Q: The target is a CdiI immunity protein domain-containing protein from Gammaproteobacteria.

Target sequence: MKTLANLAFDYIWHLMFTDDDYLDPDFAIRLQESMPDYFAIMSDAEKAALAQVAEETQARLLAPPDEHGYSPRSLVTADQKQFLQDLISGEFFTQFD

Starting minibinder: MSPERARKMLRRTGKALVRLIRKIRELQRLAAERGLTDEERHMYRARQALFRYQLRIARVNGFAETIYRRLMARPDVDDRLRRIIFRVLFIE

Predicted structure:
């Protein structure tokens, strides 16, 4: 379950946040149009697995600078933060009930 | 956020919203002509949910006023869509 949740999270993330220089937004939203169908039948265990991946991703992306002063946190956009919080809290799924 | 990145993000969100408007309008047309099947009603609700989420993304990124002006200028945005757009961008 965790591996599938990681795969799903990665693909959703890329569909939502990949620069339009690399992914046509019309095509990206077309692929996202099927997501509500999956989320409507997703089990509580599956939702919890996605939330766990989001929590781990948040911890990694927003971590304080490492011993060499590096952190990706300045590159994380407001919409990326909101998406992570929505998954962690479970609010993301309430939009598709 | 740099102005260049903001422009790219705004363009991306705008294109996604326009595509969703077109899909929602197609389902509204079918509803008026013959009614929707159960599957089509589910698709309609799902598209509306995704549309609201993309509007929320626009708001979170600080694009609410720009997106509002652009969408409200479109002839294919009906009264129902106008209410959704205003509510998500400025109320919620």
């Amino acid at each position: 379950m965790k591996t599938l949740a990681n795969l799903a999270f990665d693909y959703i993330w890329h569909l939502m946040f990949t620069d339009d220089d690399y992914l046509d937004p019309d095509f990206a939203i077309r692929l996202q149009e099927s997501m509500p169908d999956y989320f409507a039948i997703m089990s509580d265990a599956e939702k919890a697995a996605l939330a766990q991946v989001a929590e781990e991703t948040q911890a990694r992306l927003l971590a304080p600078p490492d011993e060499h002063g590096y952190s990706p946190r300045s590159l994380v956009t407001a919409d990326q933060k909101q998406f992570l919080q929505d998954l962690i809290s479970g609010e993301f799924f309430t939009q598709f009930d | 956020m740099s102005p260049e990145r903001a422009r790219k993000m705004l363009r991306r969100t705008g294109k996604a919203l326009v595509r969703l408007i077109r899909k929602i309008r197609e389902l509204q047309r079918l509803a008026a002509e013959r009614g929707l099947t159960d599957e089509e009603r589910h698709m309609y609700r799902a598209r509306q949910a995704l549309f609201r989420y993309q509007l929320r993304i626009a708001r979170v990124n600080g694009f609410a006023e720009t997106i509002y002006r652009r969408l409200m200028a479109r002839p294919d945005v009906d009264d129902r869509l106008r209410r959704i757009i205003f509510r998500v961008l400025f109320i919620e």

A: All structures and outcomes here are computed predictions, not laboratory measurements.

Q: The binder's M9 touches target T77, while its R19 contacts target D26, I29, R30 and E33. What does M9I+R19Y do?

A: It outperforms the start by a wide margin in silico and becomes the working design. I9 still meets target T77, and Y19 lies against target D26 and I29. Arginine's salt bridges to D26 and E33 disappear, but so does its positive charge beside target R30. That relief may help, though neither mutation is tested alone.

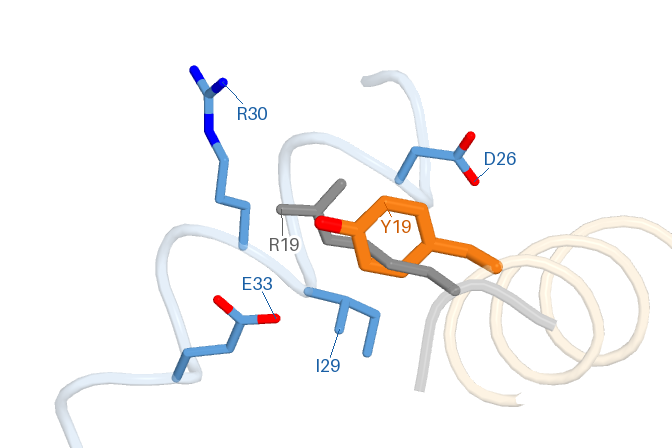
R19Y is shown with target D26, I29, R30 and E33, the old side chain in gray, the new in orange and the target residues in blue. Here and below, any dashes link polar atoms that lie close in one sampled model; the text goes by what most predictions agree on, which may be fewer bonds.

Q: Binder R5 hydrogen-bonds to the target's L75 backbone and touches T77; binder A46 rests on target P36. How does R5Q+A46V fare?

A: It is a better predicted binder, and both mutations join the working design. Q5 only grazes target L75 and T77, while V46 reaches target E33 as well as P36. Valine's branched side chain plausibly fills space that alanine leaves empty.

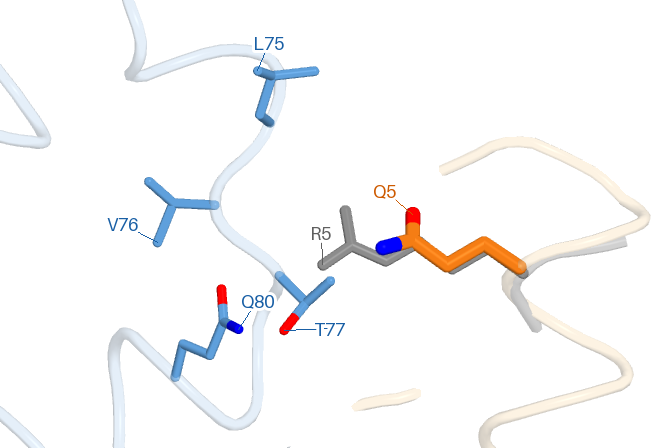
R5Q is shown beside target L75, V76, T77 and Q80.

Q: Binder R12 hydrogen-bonds to the target's F17 backbone, touches P25 and pairs with D79; binder R52 just brushes target Q95. What about R12I+R52H?

A: This variant underperforms the working design in silico and is set aside. I12 sits against target D19, D20 and P25, and H52 has no stable contact. Isoleucine offers this acidic loop neither charge nor side-chain hydrogen bonds, a possible cost.

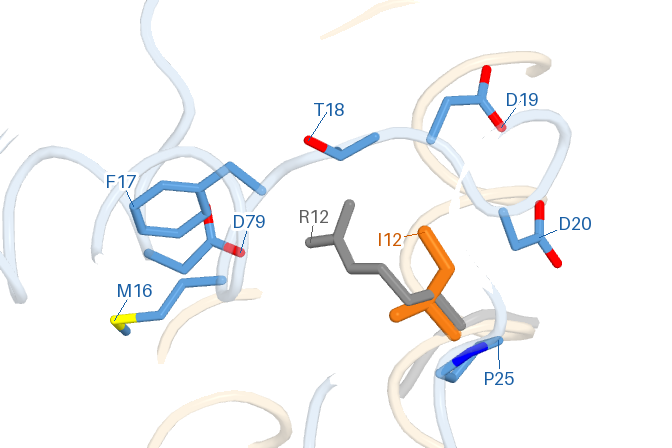
R12I appears among target F17, D19, D20, P25 and D79.

Q: And M1R+A49R? Binder M1 skims target T77, and binder A49 lies against target F96.

A: The result is a poorer predicted binder, so neither mutation stays. R1 finds no lasting partner. R49 touches target F96 and D97 and hydrogen-bonds to the D97 backbone, but a charged group may be ill suited to the aromatic surface of F96.

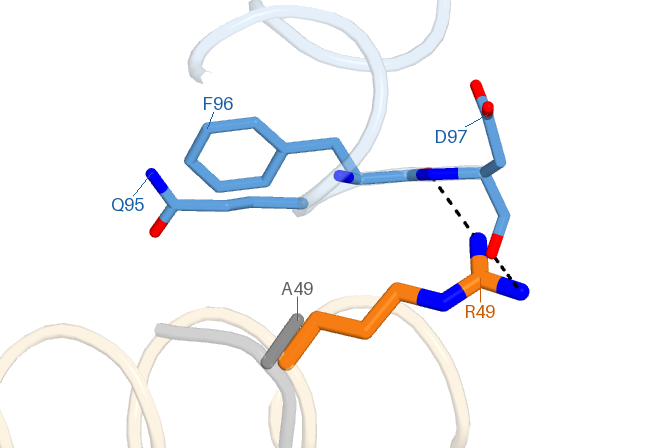
A49R is drawn with target Q95, F96 and D97.

Q: R12E+L20T changes the arginine facing target F17, P25 and D79, plus a leucine resting on target I29. What happens?

A: It underperforms badly in silico and is dropped. No reliable bound arrangement emerges, so the new contacts are unknown. Glutamate could be repelled by the target's nearby aspartates, and threonine offers I29 less hydrophobic surface.

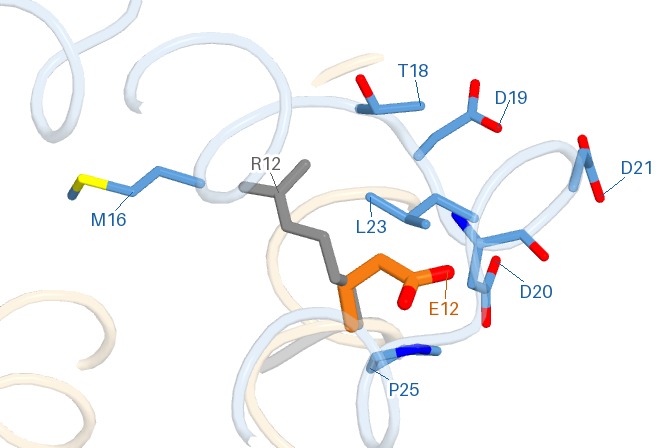
R12E is laid onto the working design's pose, near target D19, D20, D21 and P25.

Q: Binder K8 forms salt bridges with target D19 and D21, close to where binder R12 holds the target's F17 backbone. How does K8R+R12N compare?

A: It is a far poorer predicted binder and is not kept. R8 pairs with target D19 but not D21, which binder R11 also lets go. N12 hydrogen-bonds to the target's D20 backbone instead of F17. Weaker charge pairing along this loop may contribute.

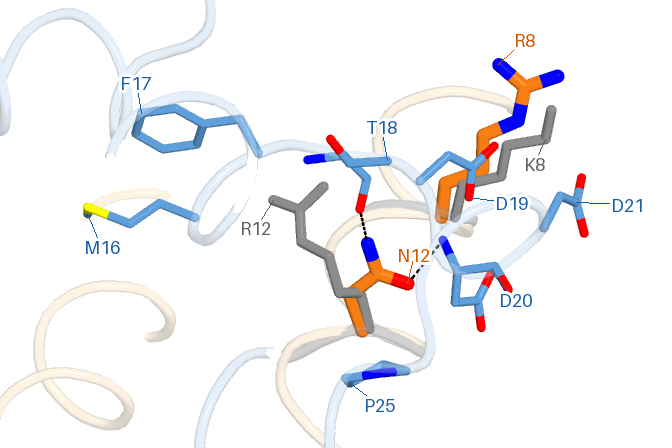
K8R+R12N is shown along target M16 through D21 and P25.

Q: In the binder's second helix, V46 meets target E33 and P36, and A49 meets target F96. What comes of V46F+A49N?

A: In silico it underperforms heavily, leaving the working design unchanged. F46 spreads across target Q32, E33, P36 and F96, while N49 hydrogen-bonds to the target's Q95 backbone. Binder L50 loses target Q32 and E33, so the ring may displace a useful neighbor. Polar asparagine also gives up the contact with F96.

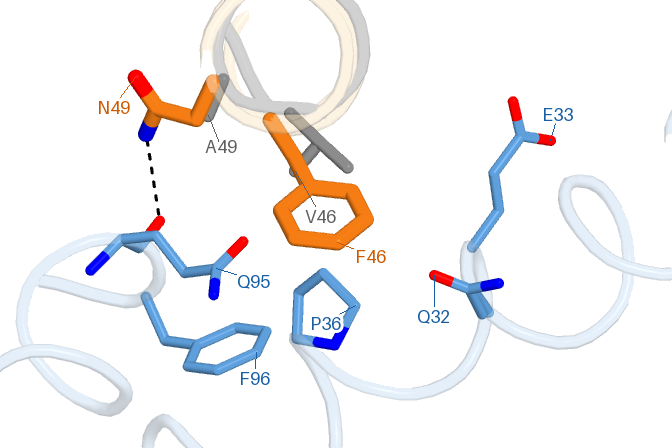
V46F+A49N is pictured with target Q32, E33, P36, Q95 and F96.

Q: What about R12K+A16I, where the arginine contacts target F17, P25 and D79, and the alanine touches target I29?

A: That pair makes a poorer predicted binder and is left out. K12 hydrogen-bonds to the target backbone at M16 and T18, without the D79 salt bridge, and I16 covers target P25 and I29. Lysine may not reproduce arginine's broad, flat tip, or the larger isoleucine may nudge the first helix.

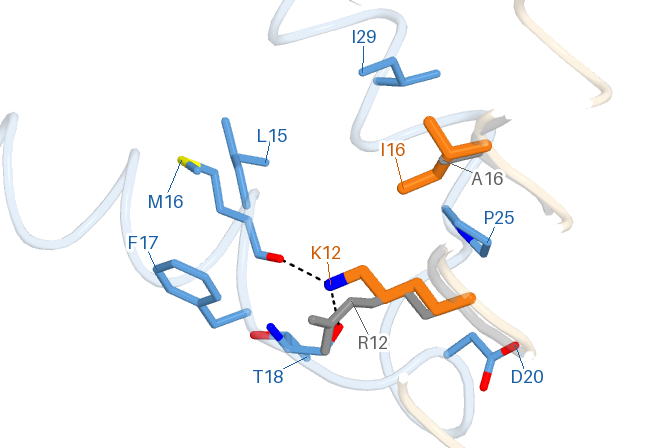
R12K+A16I is shown near target M16, F17, T18, P25 and I29.

Q: Binder L20 leans on target I29, whereas binder R56 has no consistent partner. How does L20F+R56K do?

A: It underperforms in silico and is not carried forward. F20 adds target E33, and K56 touches target Q82 and pairs with D86. However, binder R12 loses its hydrogen bond to target F17, and binder K15 its salt bridge to target D20. Local gains may come at the expense of the loop contacts.

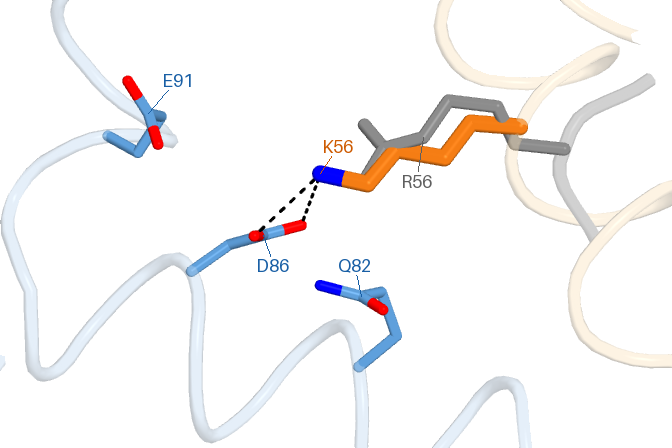
R56K is drawn beside target Q82, D86 and E91.

Q: Binder R22 pairs with target D26, and binder Y53 nestles against target M16, F92 and Q95. What does R22H+Y53W give?

A: A poorer predicted binder, so the working design stands. H22 loses steady contact with the target, while W53 meets the same residues as tyrosine. The likely cost is a lost salt bridge, with no new partner for the larger ring to offset it.

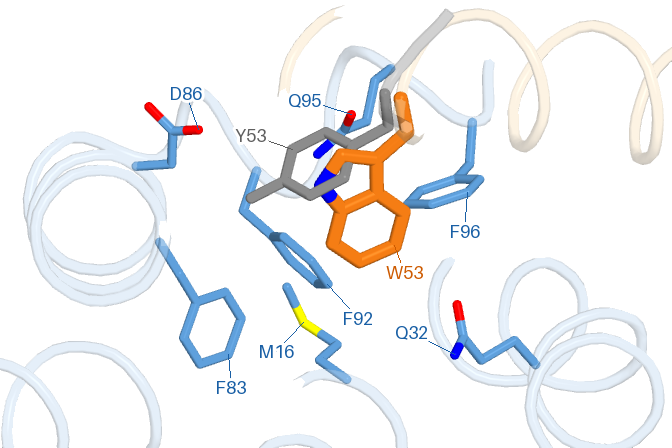
Y53W appears with target residues including M16, F92 and Q95.

Q: Y19R+R22N replaces the tyrosine lying on target D26 and I29 and the arginine paired with D26. Where does that lead?

A: The variant underperforms sharply in silico and is discarded. R19 takes over the salt bridge to target D26 but misses I29, and N22 makes no stable contact. This suggests that charge pairing cannot replace the ring's coverage, although both mutations could contribute.

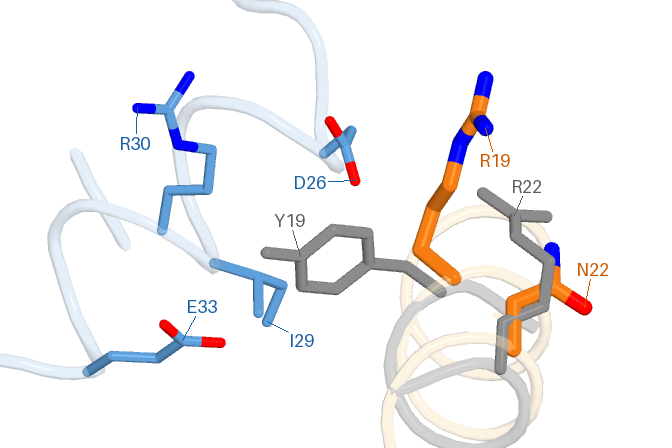
Y19R+R22N is shown facing target D26, I29, R30 and E33.

Q: And R12T+A49I, changing the arginine at target F17, P25 and D79 and the alanine at target F96?

A: It performs about the same in silico, and the working design is retained. T12 touches target D19 and P25 and hydrogen-bonds to the D20 backbone; I49 stays on target F96. Either threonine is an adequate substitute, or extra hydrophobic surface at binder position 49 offsets its cost.

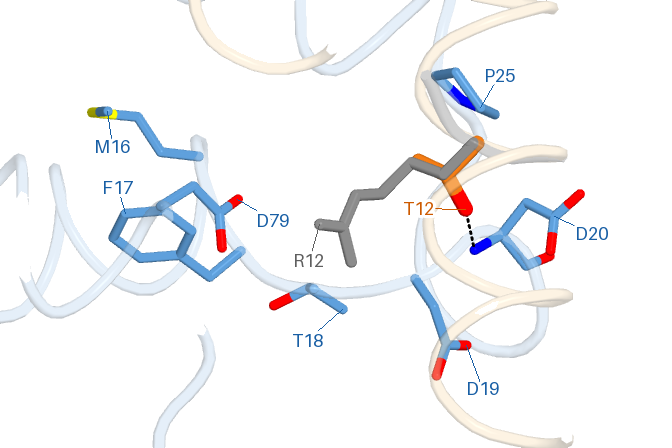
R12T is pictured among target F17, D19, D20, P25 and D79.

Q: Binder A49 touches only target F96, and binder I57 sits against target D79. What is the effect of A49W+I57R?

A: This variant outperforms the working design in silico and takes its place. W49 spans target P36, Q95 and F96, with a hydrogen bond to Q95. R57 hydrogen-bonds to the target's M16 backbone and replaces binder R12 as the salt-bridge partner of target D79. A broad ring on a nonpolar patch and a positive charge beside an acid both make chemical sense, but their shares cannot be separated.

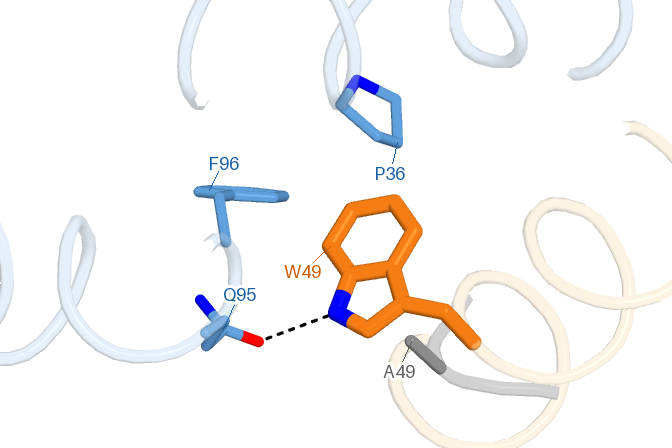
A49W is shown with target P36, Q95 and F96.

Q: Binder Y19 and L20 both cover target I29, and the tyrosine also touches target D26. How does Y19K+L20D turn out?

A: It is a much poorer predicted binder and is rejected. The binder cannot be placed with confidence, so there are no contacts to read. Surrounding the target's hydrophobic I29 with charged side chains is probably unfavorable.

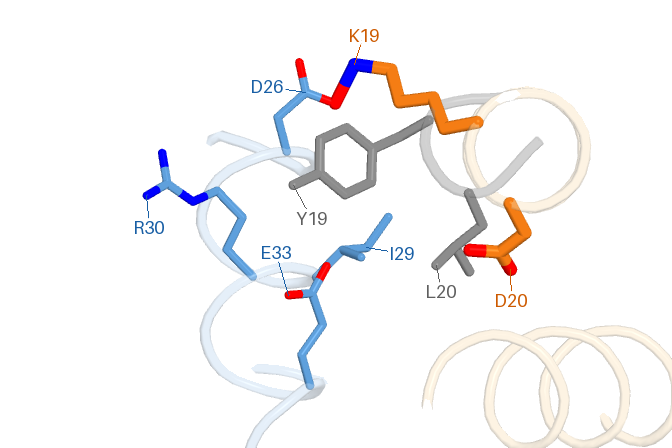
Y19K+L20D is drawn with target D26, I29, R30 and E33.

Q: Binder R12 now hydrogen-bonds to the target backbone at F17 and T18 and touches D20 and P25; binder M43 meets target E33. What about R12K+M43F?

A: In silico the pair underperforms, and neither is adopted. K12 bonds to the target's M16 and T18 backbone but leaves F17 and P25, while F43 has no steady partner. Either loss of contact could account for the decline.

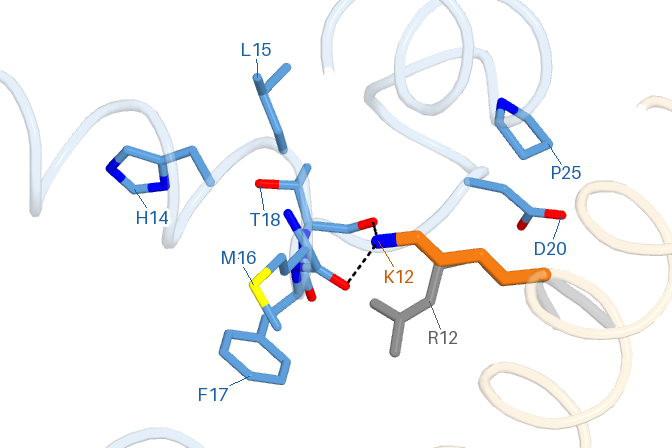
R12K appears beside target M16, F17, T18, D20 and P25.

Q: Binder K8 pairs with target D19 and D21, and binder N61 hydrogen-bonds to the target's D79 backbone. What does K8Q+N61R do?

A: It yields a far poorer predicted binder, with no trustworthy bound structure, and is dropped. Glutamine cannot form lysine's salt bridges, and another arginine might crowd or repel binder R57. Both explanations remain conjecture.

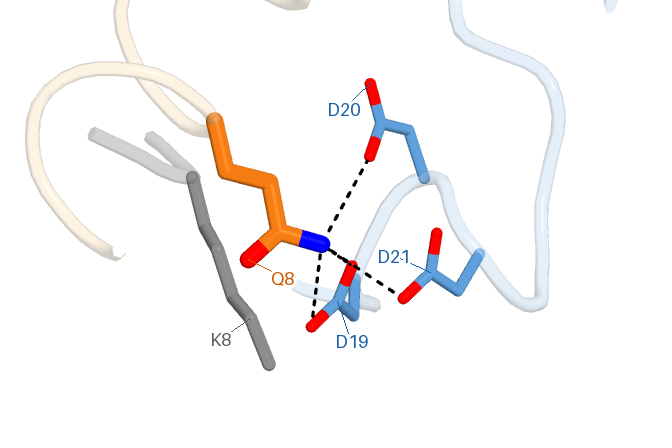
K8Q is shown next to target D19, D20 and D21.

Q: Binder R47 forms a salt bridge with target E33, and binder R57 engages target D79 and M16. How does R47M+R57E compare?

A: It underperforms severely in silico and is not kept. M47 still touches target E33 but cannot pair with its charge, and E57 puts a negative charge beside target D79. Lost attraction and added repulsion are the likely causes, even though binder R12 regains its bridge to D79.

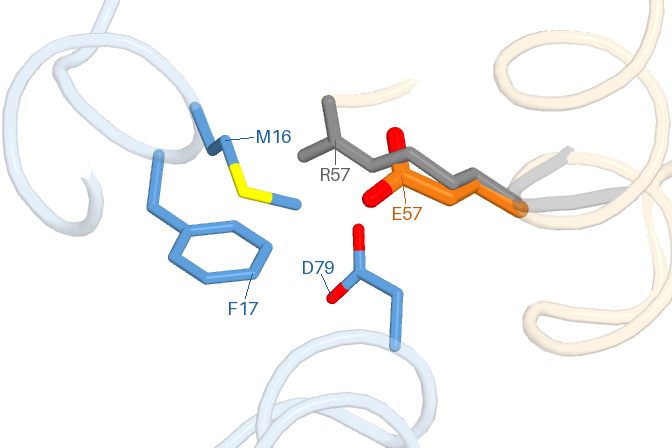
R57E is pictured with target M16, F17 and D79.

Q: Which design comes out best overall?

A: The one carrying R5Q+M9I+R19Y+A46V+A49W+I57R, a far better predicted binder than the start, with a confidently modelled interface.

Its sequence: MSPEQARKILRRTGKALVYLIRKIRELQRLAAERGLTDEERHMYRVRQWLFRYQLRRARVNGFAETIYRRLMARPDVDDRLRRIIFRVLFIE

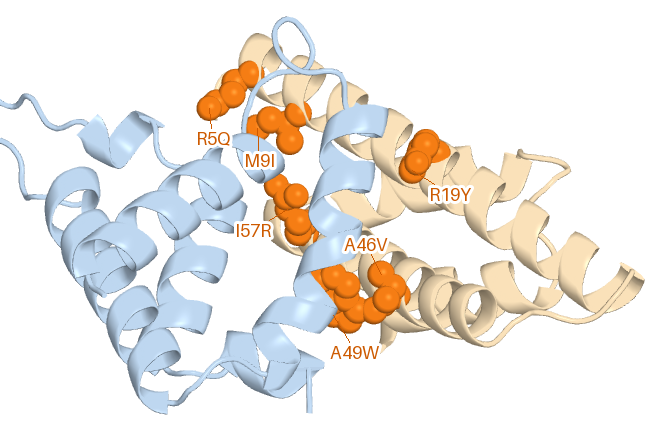
The whole final complex is shown with the target in pale blue, the binder in pale orange and the side chains that differ from the start as orange spheres.

Q: What does this target want from a binder?

A: The predictions favor positive side chains facing its acids: binder K8, R11 and K15 at the target's D19 to D21 loop, R22 at target D26, R47 at target E33 and R57 at target D79. Binder R12 suits the loop's backbone, though threonine holds level when accompanied by A49I.

They also favor nonpolar and aromatic coverage: binder Y19 and L20 over target I29, V46 at target P36, W49 across target P36 and F96, and Y53 against target M16 and F92.

Because the mutations come in pairs, each single-position preference is an inference. With that caution, the predictions argue against acids at binder positions 12, 20 and 57, charge at 19, arginine or asparagine at 49, phenylalanine at 20 or 46, and giving up the salt bridges from 8, 22 and 47.